# A minibinder against dihydrolipoamide acyltransferase

A glutamate sits on a helix of dihydrolipoamide acyltransferase from Desulfobacterales, placing a negative charge beside two phenylalanines. Together with a nearby strand and a lysine-bearing loop, this helix forms the site for a 69-residue minibinder. All structures and outcomes described here come from computational prediction, and none is measured.

Target sequence: MKKIDLSGLKIGMENTLRIIVSKENSAEAVGYIGMPVLGTPHLVGVMETTCIFVHEFLPENYLTVGVANSMKHLSASPIGATIVSKSRLTAIEGRKLTYHIEVHDSVEKVAEGTHTRFIVDSRDFFENLERKKHKLGLT

Starting binder sequence: MFFERIRVREEDGYVYLTAEFYRRSDEGDKVLMSAEQHVAKDEPDFDKMVKAILRHFRKAFLAFLRRNQ

Predicted complex (target, then binder):
Amino acid sequence: MKKIDLSGLKIGMENTLRIIVSKENSAEAVGYIGMPVLGTPHLVGVMETTCIFVHEFLPENYLTVGVANSMKHLSASPIGATIVSKSRLTAIEGRKLTYHIEVHDSVEKVAEGTHTRFIVDSRDFFENLERKKHKLGLT
Amino acid sequence: MFFERIRVREEDGYVYLTAEFYRRSDEGDKVLMSAEQHVAKDEPDFDKMVKAILRHFRKAFLAFLRRNQ
């Protein structure tokens, strides 16, 4: 396995993402009619998205892929609320990156969790993807 | 139509960079999404880290545009 220069990454790095709850990211958008609050699937997506900033600190031809999410959705946020997701890089173990994420609205904690990403060579990743596309009969 | 702006502030020895993604309206700018990262002012790699943060913001804005066509 090739060694990668990870000196651009520092444990403790943070990123904050602020979004507004809307019909499009609500529980109604995933089929929960009459529930005008931020949907849990979209919240998981926001938490993961908050962690991808590390790509710009990696050497050329490396990216990360998400491999695990663990979260608790602790309170509802109505349409119109602003949601703040903050991630912190807490561990680097070989090619495995671990983050802690907390999400708040203006009233309380909305979610808390961890996210795990794996650093991969982009060329290897896309070569493997092409092989799988062939095995699946896709072009 | 959507726009990006970058705001910079200093606080407690850190430089905070914020990207706001917004739409103009008759009532002013409406920020739909924003992202923020910070760098210590005495960071040995300050310029390099700021450049990486700005590259991330640009990619985040492009993704935002595709999602909000």
């Amino acid at each position: 396995m090739k060694k990668i220069d990870l000196s651009g990454l520092k444990i403790g790095m943070e990123n904050t993402l602020r979004i507004i709850v809307s019909k499009e990211n609500s529980a109604e958008a995933v089929g929960y009619i009459g529930m005008p609050v931020l949907g849990t699937p979209h919240l998981v997506g926001v938490m993961e998205t908050t962690c991808i900033f590390v790509h710009e600190f990696l050497p050329e031809n490396y990216l990360t892929v998400g491999v695990a999410n663990s979260m608790k959705h602790l309170s509802a946020s109505p349409i119109g609320a602003t949601i703040v997701s903050k991630s912190r890089l807490t561990a680097i173990e070989g090619r495995k990156l671990t983050y802690h994420i907390e999400v708040h609205d203006s009233v309380e904690k909305v979610a808390e969790g961890t996210h795990t990403r794996f650093i991969v060579d982009s060329r290897d990743f896309f070569e493997n993807l092409e092989r799988k596309k062939h095995k699946l009969g896709l072009t | 139509m959507f726009f990006e702006r970058i705001r910079v502030r200093e606080e407690d020895g850190y430089v905070y960079l914020t990207a706001e993604f917004y739409r103009r309206s008759d009532e002013g700018d409406k920020v739909l999404m924003s992202a923020e990262q910070h760098v210590a002012k005495d960071e040995p790699d300050f310029d390099k880290m700021v450049k990486a943060i700005l590259r991330h913001f640009r990619k985040a804005f492009l993704a935002f545009l595709r999602r909000n066509q």

In the starting model, the binder's third strand pairs with the target backbone at Thr16 and Arg18. The binder's helix lies against the glutamate, Glu56, and its target neighbours Ile52, Phe53 and Phe57. Each mutant is built on the running best, initially the starting design, and compared with it.

## The paired strands and the facing helices

L32F+S34D changes binder Leu32, which grazes target Arg18, Ile19 and Ile20, and binder Ser34, whose backbone hydrogen-bonds to that of Arg18. The mutant is expected to be a weaker binder. Asp34 keeps the backbone bond and adds packing and a salt bridge with Arg18, while Phe32 only brushes Ile19 and Ile20. These contacts do not explain the loss, but they show that a new salt bridge does not guarantee a gain.

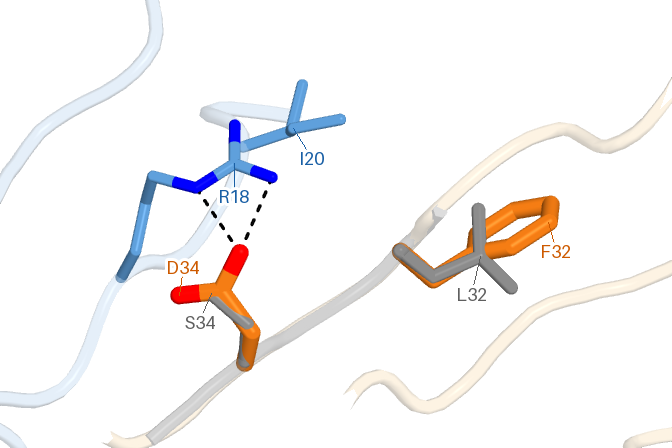
Binder substitutions L32F+S34D near target Arg18 and Ile20, with old side chains gray, new ones orange and target residues blue. Each close-up shows one of several predicted models, with close polar atoms joined by dashes; the description keeps to bonds found in a majority of the models.

M33D+H56R replaces binder Met33, which rests on target Leu17 and Ile19, and binder His56, which lies against target Ile52 and Phe53. A far weaker binder is expected. The mutant cannot be placed on the target with confidence. Putting charges against two hydrophobic patches is a plausible cause, though either substitution could dominate.

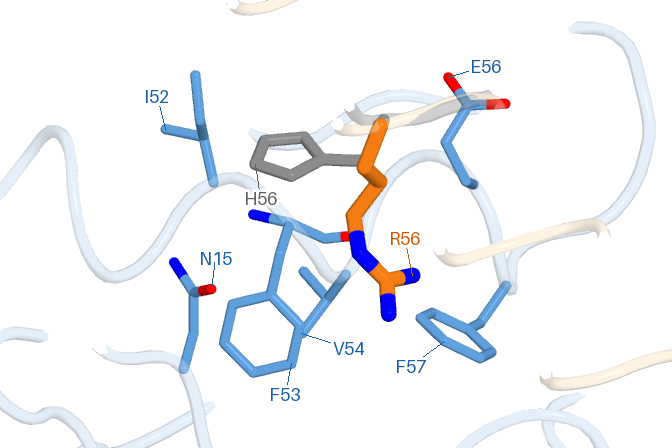
H56R, laid onto the earlier pose, with target residues including Ile52, Phe53 and Glu56.

In E36K+A52E, the binder loses Glu36, which pairs through its backbone with target Thr16, and Ala52, which nestles against target Glu56 and Phe57. This mutant is expected to be a much weaker binder, and no reliable complex emerges. A glutamate at binder position 52 may crowd the helix and repel target Glu56, but the charge reversal at 36 could also matter.

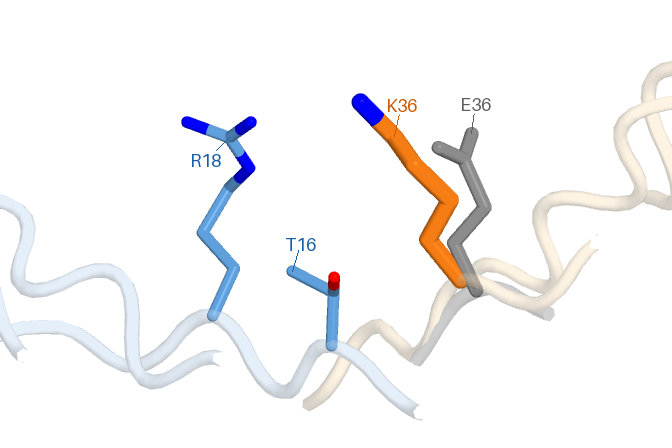
E36K, superimposed on the earlier pose, beside target Thr16 and Arg18.

R55L alters binder Arg55, which lies along target Glu56, forms a salt bridge with it and hydrogen-bonds to its backbone. The expected result is a weaker binder. Leu55 retains the packing but can make neither polar interaction, which suggests that the arginine's charged tip contributes something that hydrophobic contact cannot replace.

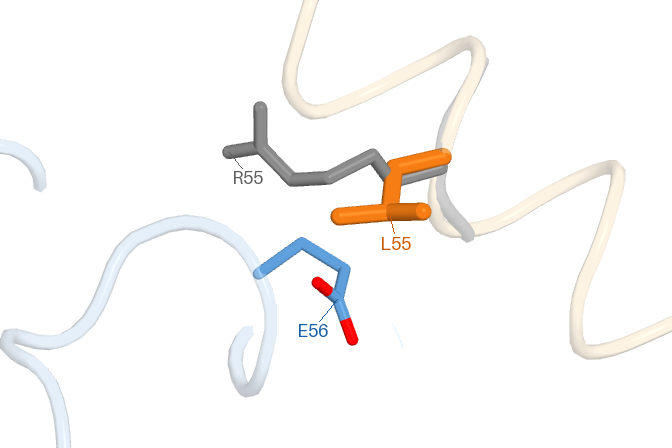
R55L beside target Glu56.

A35N enlarges binder Ala35, which only skims target Thr16 and Leu17. The mutant is expected to be a stronger binder and becomes the running best. Asn35 also reaches target Asn15, although all its contacts remain light. A neutral amide may suit these partly polar surroundings, but no firm interaction accounts for the gain.

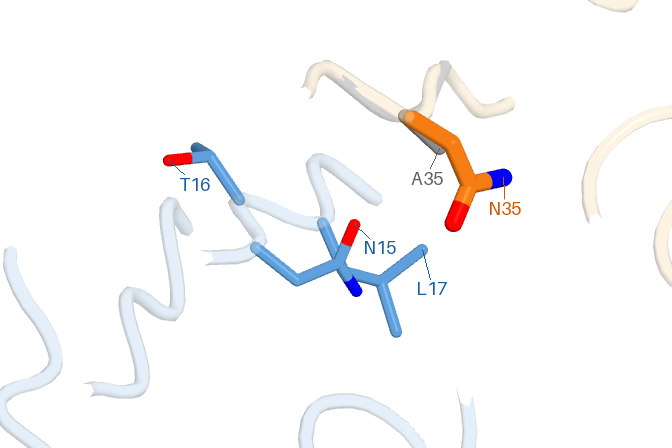
A35N beside target Asn15, Thr16 and Leu17.

## The target's phenylalanines and lysine loop

L32M+M49R changes binder Leu32, in glancing contact with target Arg18 through Ile20, and binder Met49, which leans on target Phe57. A stronger binder is expected, so both substitutions join A35N in the running best. Met32 touches the target as lightly as leucine does. Arg49 keeps the Phe57 contact, lies against target Lys10 and hydrogen-bonds to the backbone of target Gly8. This reach into the loop may outweigh the repulsion from Lys10, although neither substitution is tested alone.

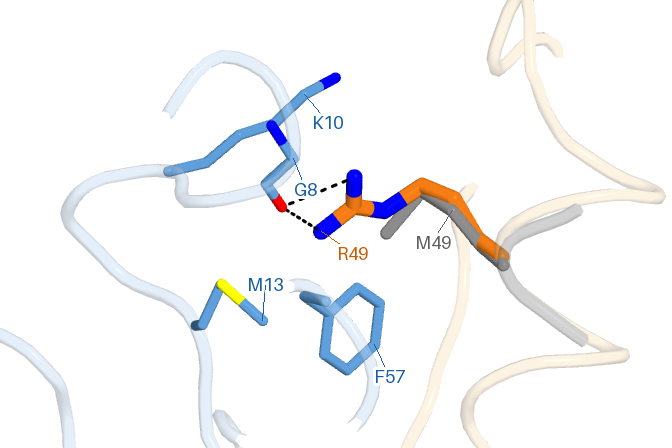
M49R among target Gly8, Lys10, Met13 and Phe57.

Q37L+A52T replaces binder Gln37, set against target Asn15 and Phe53, and binder Ala52, against target Glu56 and Phe57. The pair is expected to give a weaker binder. Both new residues keep those partners, and binder His56 gains contact with Glu56. However, binder Arg49 loses its packing with target Lys10, and binder Arg55 loses its hydrogen bond to the Glu56 backbone. The branched threonine may nudge the helix, or the loss of the glutamine amide may be costly.

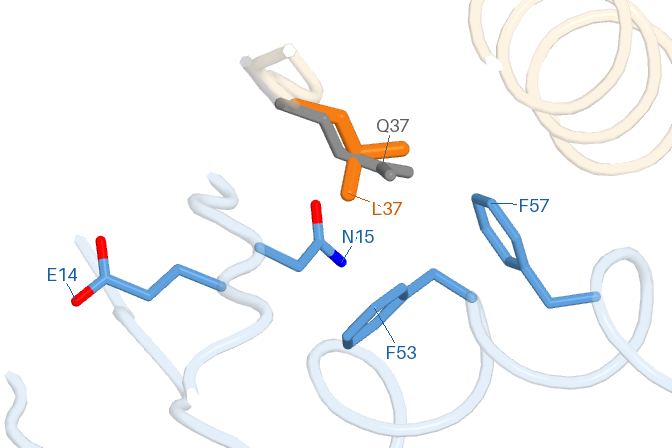
Q37L with target Glu14, Asn15, Phe53 and Phe57.

N35L+R49Q exchanges binder Asn35, lightly touching target Asn15 through Leu17, and binder Arg49, which spans target Gly8, Lys10 and Phe57. The mutant is expected to be a weaker binder. Leu35 settles against Leu17, while binder Met33 loses contact with target Ile19. Gln49 keeps the Gly8 bond and the Phe57 contact but no longer meets Lys10. The packing lost may be worth more than the packing gained.

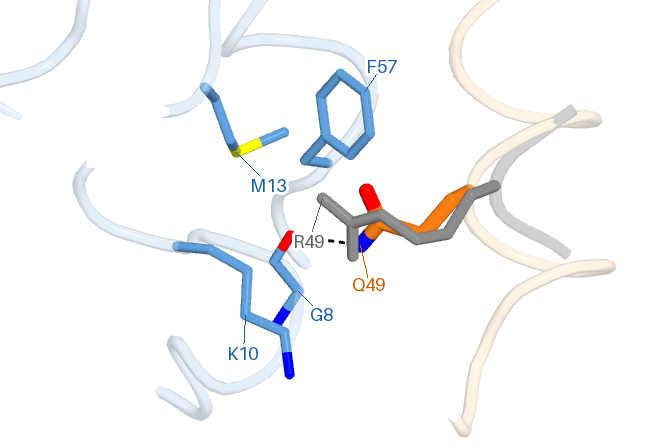
R49Q among target Gly8, Lys10, Met13 and Phe57.

## Along the target strand

S34M+N35D alters adjacent binder residues: Ser34, paired with target Arg18, and Asn35, close to target Asn15, Thr16 and Leu17. A much weaker binder is expected, with no dependable placement on the target. Methionine's bulk or a partly buried aspartate could disturb the strand pairing, but there are no contacts to decide between them.

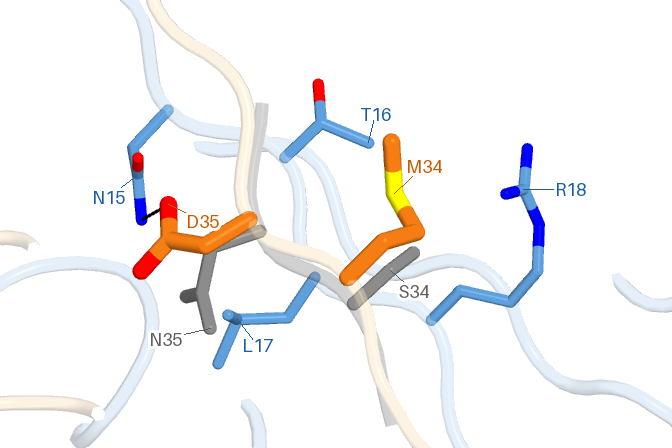
S34M+N35D along target Asn15, Thr16, Leu17 and Arg18.

M33Y+S34M combines the same change opposite target Arg18 with replacement of binder Met33, which covers target Leu17 and Ile19. This mutant is expected to be a far weaker binder. Yet Tyr33 keeps both partners, Met34 keeps the backbone bond and packs against Arg18, and binder Asn35 gains a hydrogen bond to target Asn15. The contacts leave the loss unexplained. S34M is a suspect because the previous mutant shares it, but it is never isolated.

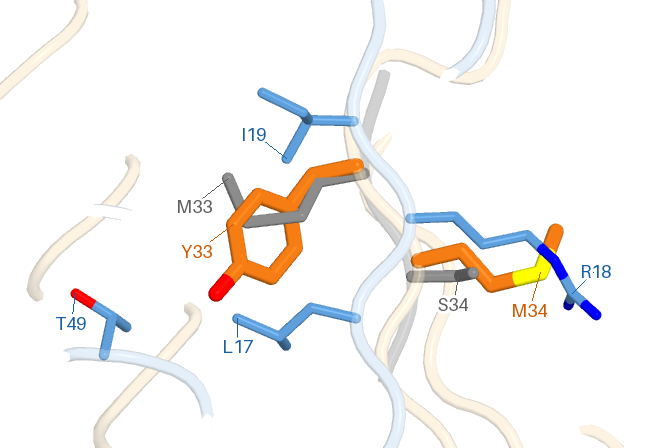
M33Y+S34M with target Leu17, Arg18, Ile19 and Thr49.

E36Y+I53K changes binder Glu36, the backbone partner of target Thr16, and binder Ile53, which just reaches target Phe57. The expectation is a much weaker binder, and its position on the target is uncertain. Ile53 may help pack the binder's own core, where lysine would fit poorly. Alternatively, Glu36 may matter, since both mutants that replace it fare badly.

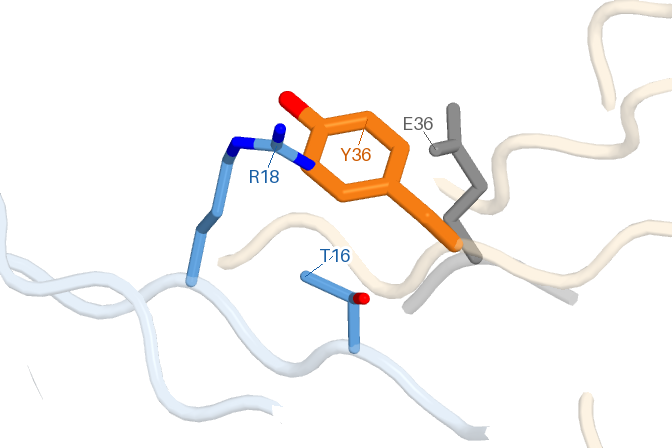
E36Y, laid onto the earlier pose, beside target Thr16 and Arg18.

M33Q acts alone on the binder methionine that lies over target Leu17 and Ile19. The mutant is expected to be a comparable binder, and the running best keeps Met33. Gln33 contacts the same two residues. Glutamine resembles methionine in length and flexibility, so shape may count for more here than strict hydrophobicity.

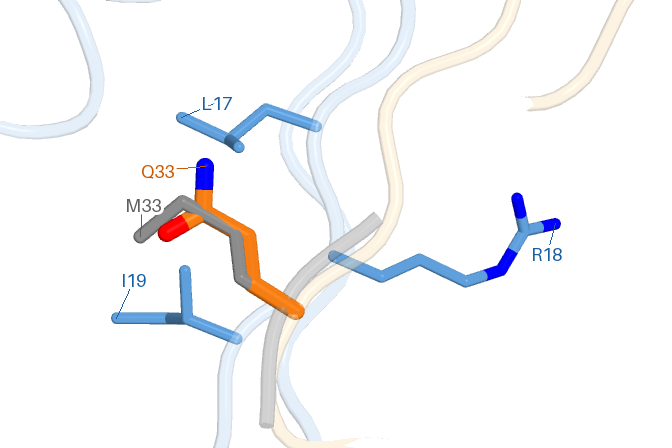
M33Q beside target Leu17, Arg18 and Ile19.

## Around target Glu56 and the neighbouring strand

R55E+K59R changes binder Arg55 and Lys59, both of which form salt bridges with target Glu56. A far weaker binder is expected. Arg59 preserves its bridge and packing, whereas Glu55 loses the bridge and the bond to the target backbone, and puts a negative charge beside Glu56. Repulsion is a likely contributor, consistent with the milder loss for neutral Leu55.

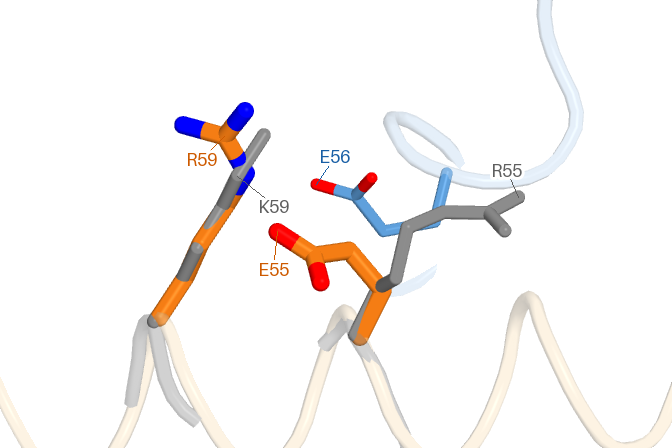
R55E+K59R around target Glu56.

N35Y+R49W puts aromatic rings in place of binder Asn35, which skims target Asn15 through Leu17, and binder Arg49, which contacts target Gly8, Lys10 and Phe57. The mutant is expected to be about as strong a binder and is not carried forward. Tyr35 rests on Leu17, and Trp49 spreads over target Lys10, Met13 and Phe57. The Gly8 hydrogen bond disappears, as does the contact between binder His56 and target Ile52, so gains and losses may cancel.

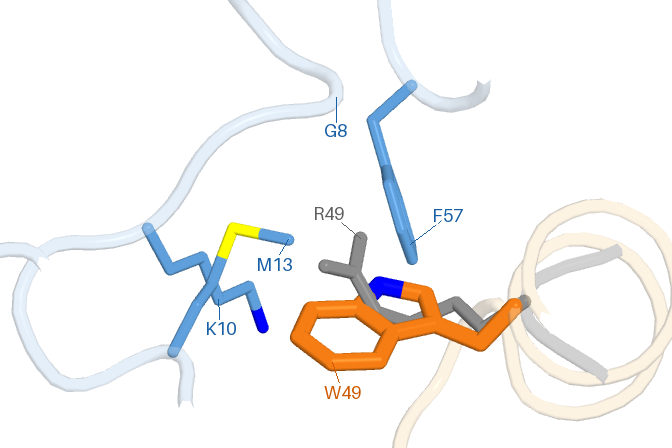
R49W among target Gly8, Lys10, Met13 and Phe57.

R49N+A52F shortens binder Arg49, which links target Phe57 to the loop, and enlarges binder Ala52, next to target Glu56 and Phe57. The result is expected to be a much weaker binder. Asn49 touches only Phe57, while Phe52 keeps alanine's partners. Lost loop contacts and a bulky ring between the helices could both contribute.

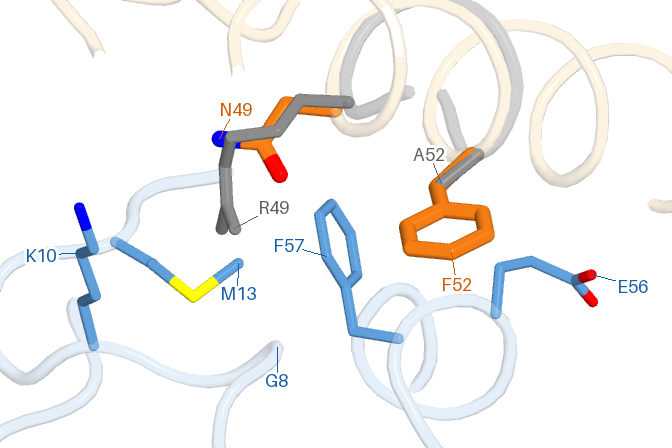
R49N+A52F with target Gly8, Lys10, Met13, Glu56 and Phe57.

S34T+K59Y replaces binder Ser34, backbone-bonded to target Arg18, and binder Lys59, salt-bridged to target Glu56. A far weaker binder is expected, and the model finds no convincing arrangement of the complex. Tyrosine cannot supply the lysine's positive charge, which may explain part of the loss, although threonine's extra methyl group could play a role.

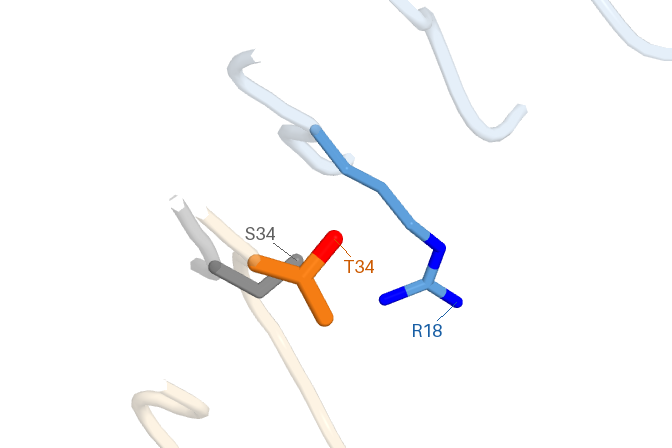
S34T beside target Arg18.

## Target Thr49 and the strand near Asn15

F57G+A60M changes the binder's own Phe57 and Ala60, helix residues that make no consistent contact with the target. The mutant is expected to be a stronger binder, and both substitutions enter the running best. Met60 reaches target Thr49, Gly57 still has no lasting contact, and binder Asn35 gains a hydrogen bond to target Asn15. The long methionine plausibly extends the packed surface, but removing the ring might also let the binder settle differently.

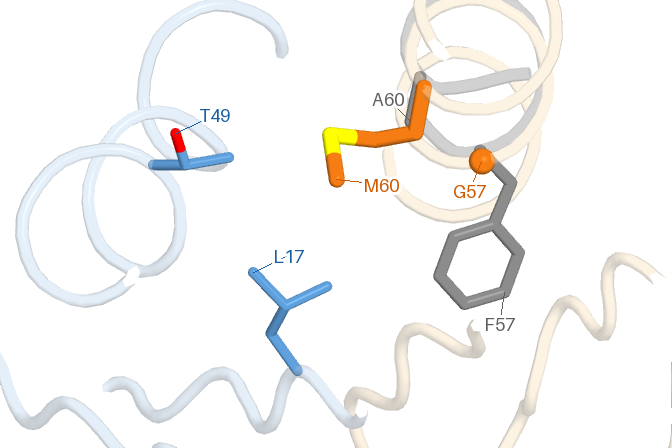
F57G+A60M with target Leu17 and Thr49.

N35S+H38F replaces binder Asn35, now hydrogen-bonded to target Asn15, and binder His38, which lies against target Glu14. The pair is expected to make a weaker binder. Ser35 and Phe38 preserve these interactions, so the contacts offer no clear explanation. Histidine may be a better neighbour for a glutamate than a nonpolar ring is, or serine may fill the space less well.

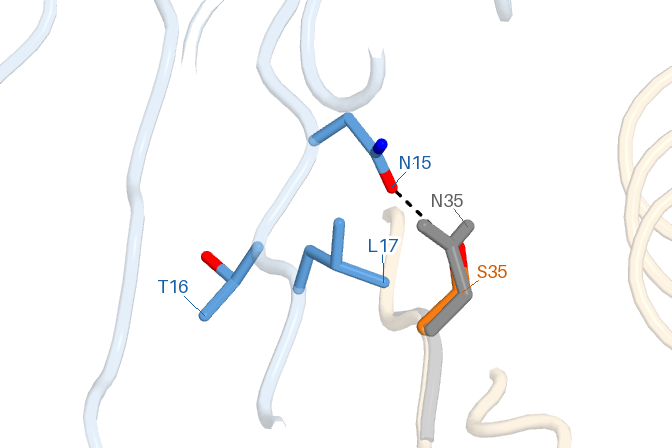
N35S beside target Asn15, Thr16 and Leu17.

## The whole interface

The best design overall carries L32M+A35N+M49R+F57G+A60M. It is expected to be a far stronger binder than the starting design, and its interface is modelled with confidence.

Final binder sequence: MFFERIRVREEDGYVYLTAEFYRRSDEGDKVMMSNEQHVAKDEPDFDKRVKAILRHGRKMFLAFLRRNQ

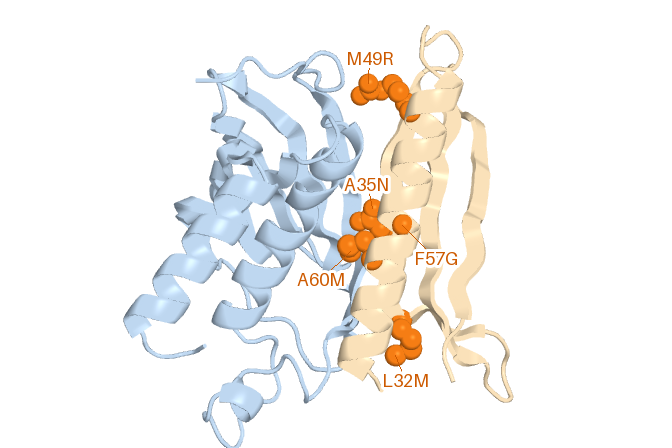
The final complex, with the target pale blue, the binder pale orange and side chains that differ from the start as orange spheres.

The predictions favor a binder strand that pairs with target Arg18 and Thr16 through Ser34 and Glu36. Although these are backbone bonds, every mutant that changes either side chain fares worse, always alongside another substitution. Binder position 33 suits a flexible, uncharged methionine or glutamine over target Leu17 and Ile19. Asparagine is preferred to alanine at 35, and binder Gln37 and His38 provide polar partners for target Asn15 and Glu14.

On the binder helix, the predictions favor positive charges at 55 and 59 around target Glu56, with the clearest evidence for Arg55. They also favor a long side chain at 49 that reaches from target Phe57 to the loop, a small alanine at 52, histidine at 56 against target Ile52 and Phe53, and Met60, together with Gly57, to reach target Thr49. The changes to avoid, inferred mostly from paired substitutions, are negative charge near target Glu56, charges against the hydrophobic patches, and added bulk at binder positions 34 and 52.